# Shaping a minibinder for an Actinomycetota response regulator

The target is a DNA-binding response regulator from Actinomycetota.

Target sequence: MVQTQTSVSMVGRTVLLVDDHETVRMGVGAALRHHWDSEAHGGPRIIEADSVSSALQHLSETEVDVAIVDLRLGDGSGIQIAQAVSDNRLETRCVVLTSLKSPRALIKCFETGSVAAFIEKADGIKNLIEAVEVAVNGYSMLDARDVAAARQQLIDEGGLDRSLLTEKENRFADLVADGFSDQEIADQMFVASTTVRNVLSRIYKKLDIEGRNRLSAMVWQDRPDGSALD

Starting binder sequence: PDLDDLPLSEEDREEFKFFLSIFDFFFEFFLGDDATEEERQRFRDEFDEFLDSFLQDFRNDRDRSFEEFSERFLEFFRR

Nothing here was measured in a lab: every structure and every effect on binding is a computed prediction.

## Along the binder's first and third helices

The binder's E15 forms a salt bridge with the target's K121 and a hydrogen bond with its S99. Binder I22 rests on target G27 and I125, and binder L74 on target E22 and T23. Is binding gained or reduced with E15D+I22T+L74Q?

Reduced, the prediction says, so the starting design remains the template, the best design so far. D15 keeps both polar links and T22 keeps its neighbors, but Q74 loses target T23. Trading two hydrophobic side chains for polar ones probably weakens the packing.

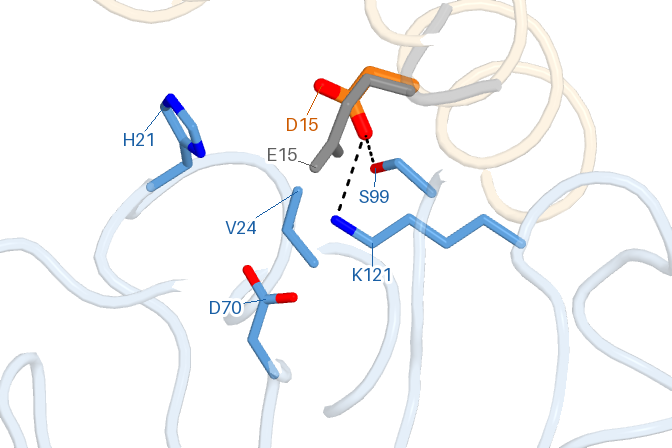
E15D near target D70, S99 and K121, with the old side chain gray, the new one orange and target residues blue. The close-ups each come from a single predicted structure, whose polar contacts are dashed; a bond that most other predictions lack is treated as absent in the text.

The binder's F18 nestles among the target's V24, V28, L97, K121, G124 and I125, while its F66 lies against target H21 and V24. True or false: F18Y+F66Y changes binding very little.

False; predicted binding deteriorates sharply, and no reliable complex emerges. Each mutation adds just a hydroxyl. Burying one in the largely hydrophobic pocket around F18 is a likely cost, though F66Y may contribute.

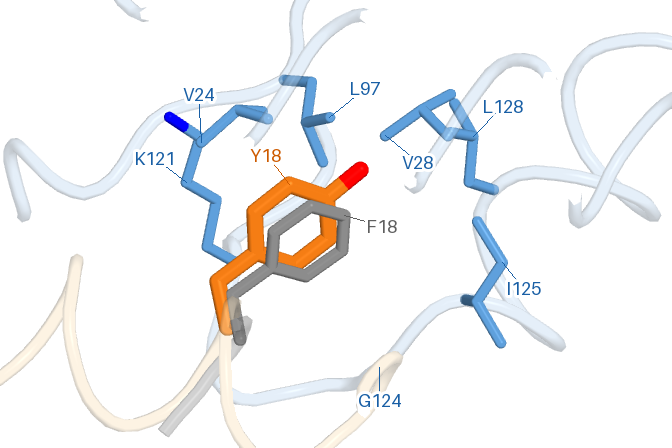
F18Y overlaid on the template's pose, among target V24, V28, L97 and I125.

On the third helix, binder E67 hydrogen-bonds to target H21, and binder L74 covers target E22 and T23. Before E67L+L74N goes on the order sheet, does it hurt binding?

Yes, modelled binding suffers. L67 still touches the histidine but cannot hydrogen-bond to it, and the polar N74 only grazes target E22, T23 and M26. Either loss could explain the drop.

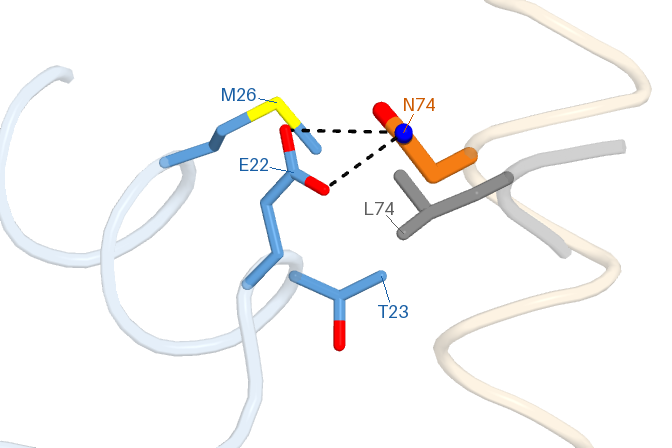
L74N beside target E22, T23 and M26.

The binder's E11 pairs with the target's R72 and touches its S99. Binder F19 just brushes target T23, which binder L74 also contacts. Imagine the template with E11Q+F19L+L74R: how would its affinity compare?

Predicted affinity is far lower, with no dependable binding pose. Glutamine gives up the charge that complements target R72. Arginine might seem a good partner for target E22, but any such benefit fails to rescue this combination.

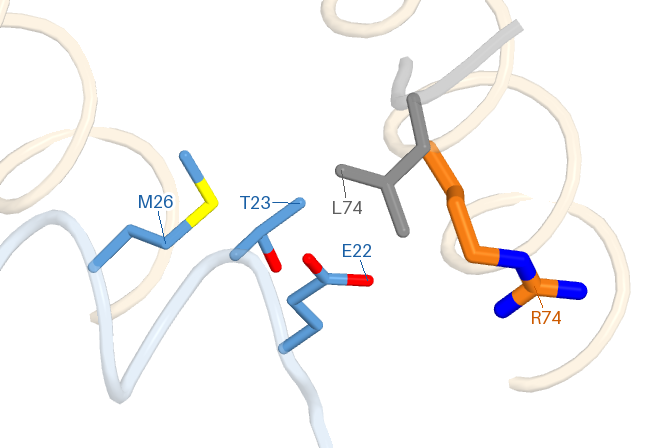
L74R superimposed on the template's pose, near target E22, T23 and M26.

Binder I22 sits over the target's G27 and I125, and binder F73 leans on its T23. Does I22R+F73R make a better or a worse binder?

A much worse one in the model, which cannot place it with confidence. Glycine has no side chain, so target G27 leaves a surface that a hydrophobic group can cover closely. Two long, charged arginines probably suit these close-packed sites poorly.

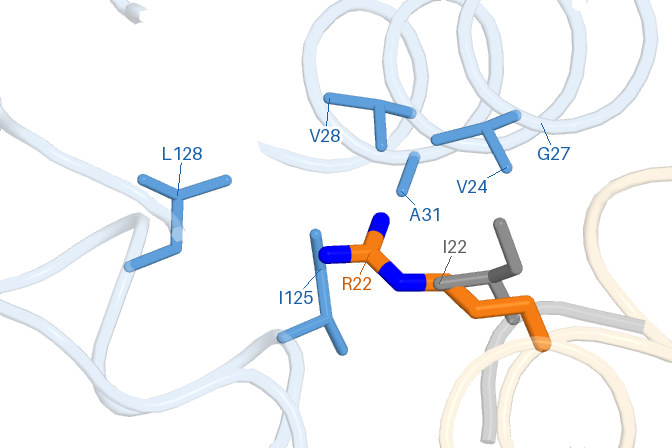
I22R laid onto the template's pose, facing target G27, V28 and I125.

## The flanks of the hydrophobic patch

The binder's F29 contacts the target's M26 and A30, and its F66 contacts target H21 and V24. Is binding gained or reduced with F29E+F66W?

It is predicted to be reduced. E29 leaves its hydrophobic partners for target H34, and W66 finds no stable contact. Binder F18 and F25 also lose target V24 and A30, respectively, which suggests that the helix shifts.

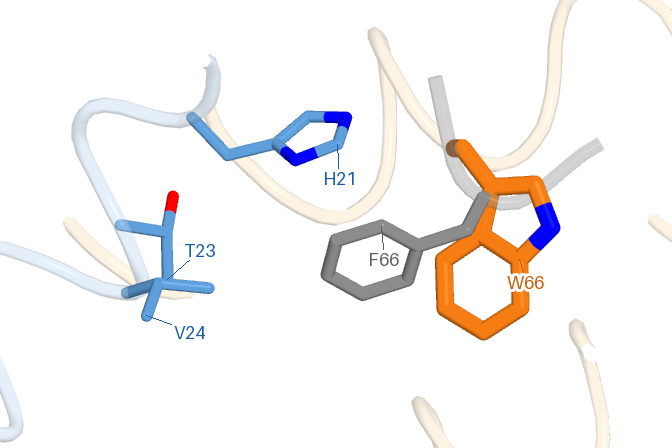
F66W near target H21, T23 and V24.

Binder S21 lightly touches target G124 and I125, while binder F25 lies across target A30, A31 and H34. True or false: S21D+F25Y leaves binding much as it is.

False; predicted binding improves, and this variant becomes the template. D21 hydrogen-bonds to the backbone of target I125, Y25 retains the ring's contacts, and binder F19 settles onto target T23. The new hydrogen bond is an appealing explanation, since an exposed backbone NH suits a carboxylate, but neither mutation is tested alone.

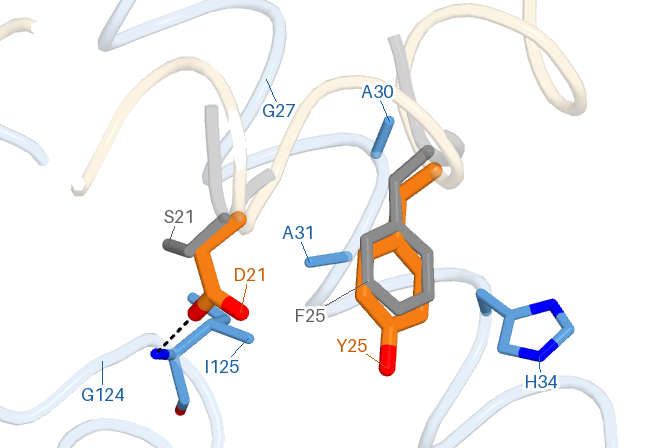
S21D and F25Y with target A30, A31, H34, G124 and I125.

## Polar links and the surface around target T23

The binder's E15 engages target S99 and K121, although it sits near the like-charged target D70. The binder's S70 hydrogen-bonds to target T23. Would ordering E15A+S70A mean giving up binding?

Yes, and by a wide predicted margin, with no convincing pose left. Alanine can make none of these side-chain bonds, so both helices lose a polar anchor. Any relief from repulsion by target D70 apparently cannot compensate.

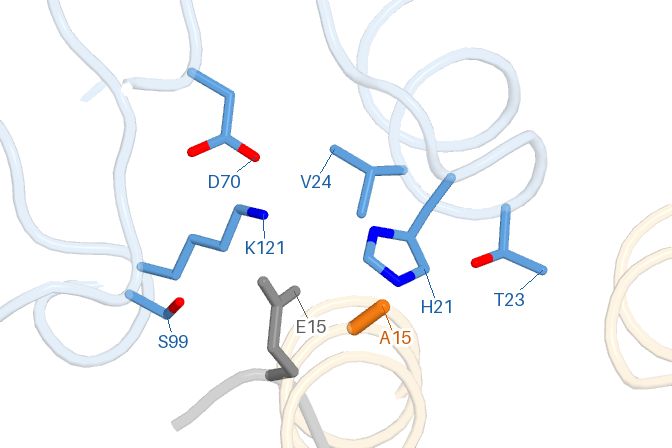
E15A near target D70, S99 and K121.

Binder F19 now rests on target T23, and binder E67 lies against target H21, close to the acidic target D20. Picture a version differing only by F19Y+E67D: where would its affinity stand?

Below the template's, according to the model. Y19 still meets target T23 and D67 hydrogen-bonds to target H21, but binder F18 slips off target V24. The added hydroxyl may disturb nearby packing; the contacts offer no firm explanation.

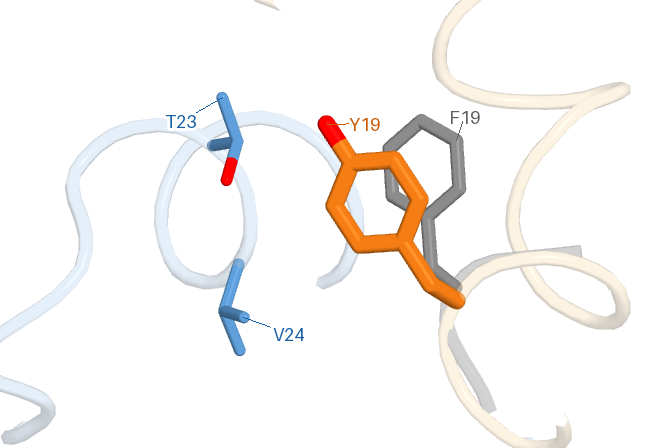
F19Y beside target T23 and V24.

Binder F19 on target T23 has an aromatic companion in binder F66, which covers target H21. Would you judge F19H+F66L a better or a worse binder?

Far worse, as computed. H19 gains a hydrogen bond to target T23, but binder S70 loses its own bond to that residue. L66 makes no lasting contact, and binder F18 loses target G124. One new hydrogen bond seems poor compensation for two phenyl rings.

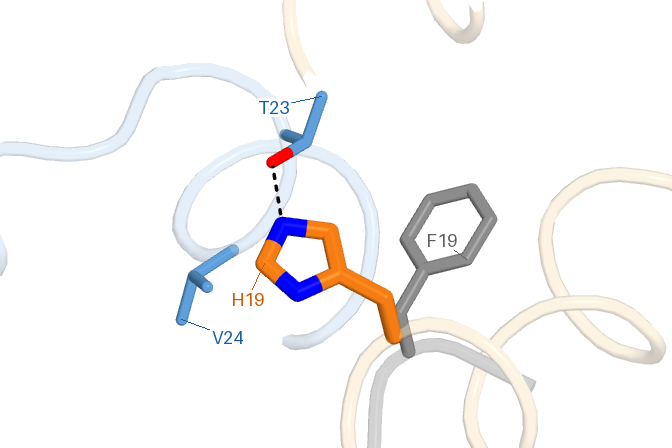
F19H next to target T23 and V24.

## The first helix and its charged surroundings

The binder's E14 touches target S99 and A122 and forms a salt bridge with target K101, but also lies near the acidic target E120. Binder I22 covers target G27 and I125, and binder F76 has no consistent target contact. Is binding gained or reduced with E14A+I22L+F76L?

Gained, in the prediction, and all three mutations join the template. A14 touches only target S99, L22 reaches target V28 as well as its old partners, and L76 stays off the interface. Fuller hydrophobic packing or less repulsion from target E120 may be responsible. The gain comes even though binder positions 10 and 14 both lose salt bridges to target K101.

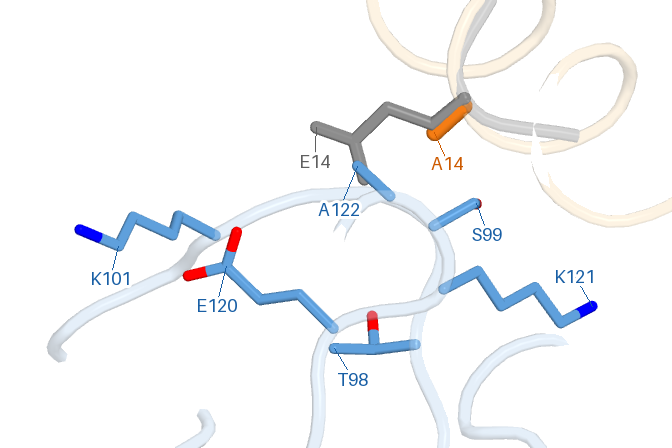
E14A near target S99, K101, E120 and A122.

Binder E15 pairs with target K121, binder F26 spans target T23, M26 and G27, and binder L74 meets target E22, T23 and M26. True or false: E15F+F26R+L74K hardly affects binding.

False; modelled binding falls steeply, and the pose becomes uncertain. The variant puts a hydrophobic ring in a charged site and two positive charges where hydrophobic side chains packed. Any of these mismatches could be damaging.

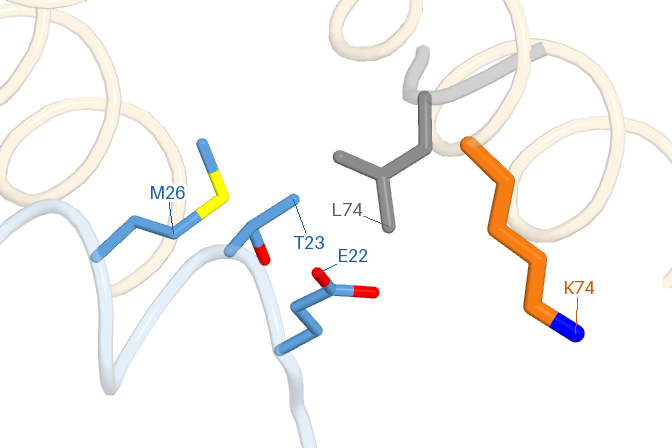
L74K overlaid on the template's pose, by target E22, T23 and M26.

The binder's F19 and F73 both press on the target's T23. Before we order F19I+F73A, should we expect it to hurt?

Yes, predicted binding suffers badly. I19 keeps the contact, but A73 no longer holds one. Farther away, binder Y25 loses target A30 and binder F26 loses target M26. The two rings may therefore help hold the helices in position as well as touch the target.

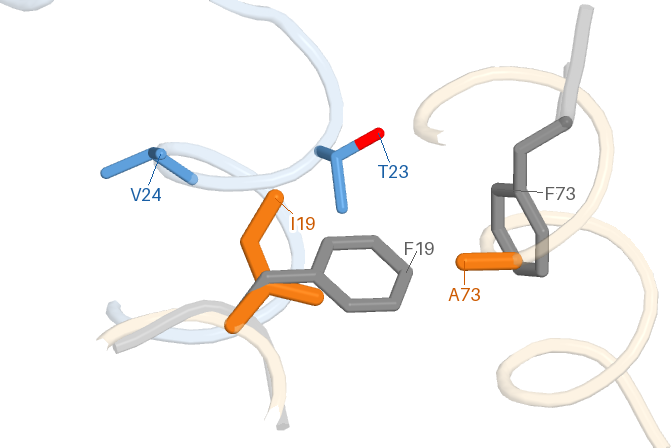
F19I and F73A around target T23 and V24.

Binder E15 contacts target S99 and K121, binder L22 fits against target G27, V28 and I125, and binder E67 skims target H21. Suppose the template carries E15P+L22A+E67L: how does its affinity compare?

It is expected to be much lower, and no trustworthy complex forms. Proline removes the salt bridge and tends to disrupt a helix, while alanine probably leaves a gap where leucine sat.

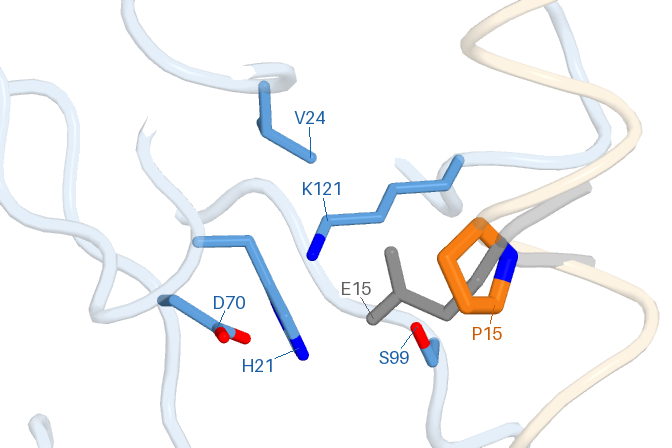
E15P near target D70, S99 and K121.

Along the first helix, binder E15 pairs with target K121, binder Y25 covers target A30, A31 and H34, and binder F26 covers target T23, M26 and G27. Does E15Q+Y25W+F26L turn this into a better or a worse binder?

Neither; predicted binding stays comparable, and the template is kept. Q15 hydrogen-bonds to target K121 without bringing a negative charge near target D70. W25 adds target I125, while L26 gives up target T23. These positions seem to tolerate related chemistry, although gains and losses may be cancelling.

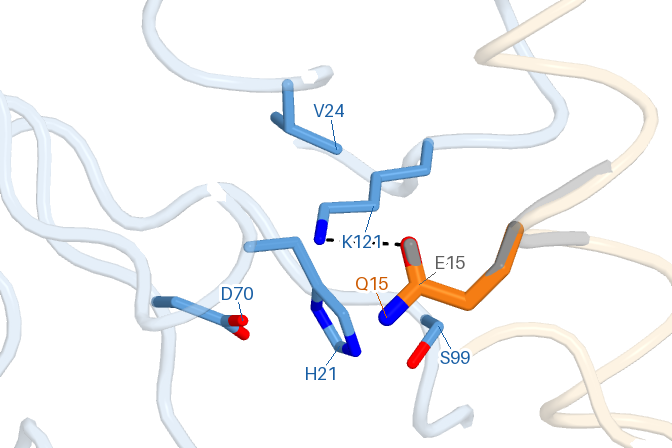
E15Q with target D70, S99 and K121.

## The central pocket and the ends of the interface

Binder F18 fills the pocket lined by target V24, V28, L97 and I125, with binder L22 alongside on target G27. Binder S70 hydrogen-bonds to target T23. Is binding gained or reduced with F18M+L22Q+S70R?

Greatly reduced in the model, with no well-defined pose. Flexible methionine may fill the pocket less well than a ring, glutamine brings polarity to a hydrophobic surface, and arginine probably crowds the space that serine occupies.

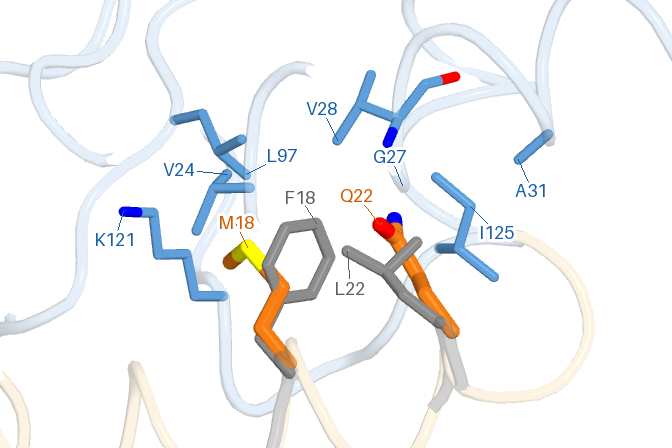
F18M and L22Q laid onto the template's pose, among target V24, G27, V28, L97 and I125.

The binder's E11 forms a salt bridge with target R72 and a hydrogen bond with target S99, while its F19 lies on target T23. True or false: E11R+F19Y makes little difference to binding.

False; binding is predicted to deteriorate. R11 touches target R72 and L100, but loses both polar bonds and puts two positive charges together. That is a plausible cause, although Y19, still on target T23, also appears in an earlier variant with weaker predicted binding.

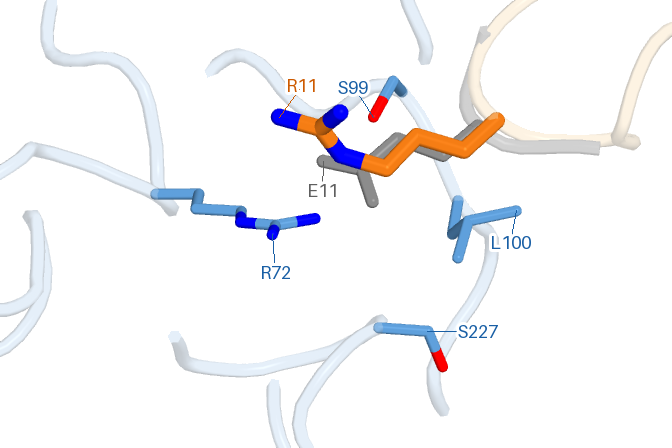
E11R near target R72, S99 and L100.

Binder L6 sits in a loop with no regular target contact, and binder F29 lies against target M26 and A30. If L6Y+F29I is up for ordering, does it hurt binding?

No, the model says it helps, and the variant becomes the template. Y6 makes no persistent contact, and I29 keeps the same two partners. Isoleucine may fit more neatly, but the contacts do not explain the gain or show which mutation supplies it.

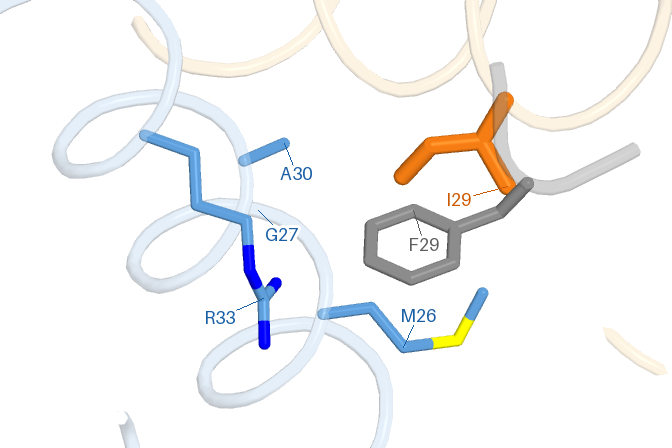
F29I beside target M26 and A30.

## What this target wants

The best design carries L6Y+E14A+S21D+I22L+F25Y+F29I+F76L. It has a confidently modelled interface and is predicted to bind far better than the starting design.

Final binder sequence: PDLDDYPLSEEDRAEFKFFLDLFDYFFEIFLGDDATEEERQRFRDEFDEFLDSFLQDFRNDRDRSFEEFSERFLELFRR

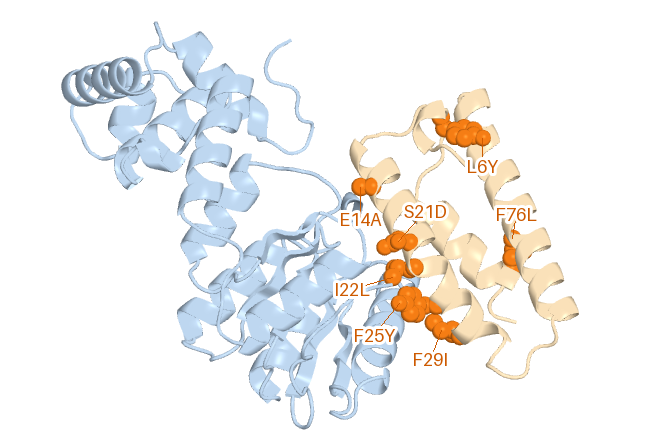
The whole final complex, with the target pale blue, the binder pale orange and side chains that differ from the start as orange spheres.

Because mutations always come in groups here, preferences at single positions are inferences. The predictions favor a hydrophobic stripe on the binder's first helix: F18 in the pocket formed by target V24, V28, L97 and I125, and leucine at 22 over target G27. An aromatic at binder position 25 and hydrophobic side chains at 26 and 29 continue the stripe over target M26, A30 and H34.

Around the target's H21, E22 and T23, they favor keeping binder F19, F66, F73 and L74, with the small S70 hydrogen-bonding to the threonine. Polar partners frame this core: binder E11 for target R72, glutamate or perhaps glutamine at binder position 15 for target K121, binder D21 for the backbone of target I125, and binder R78 for target E22. Alanine suffices at binder position 14.

The predictions argue against polar or charged replacements at binder positions 18, 19, 22, 29 and 74, a positive charge facing target R72, and side chains at binder positions 15 and 70 that cannot keep their polar links.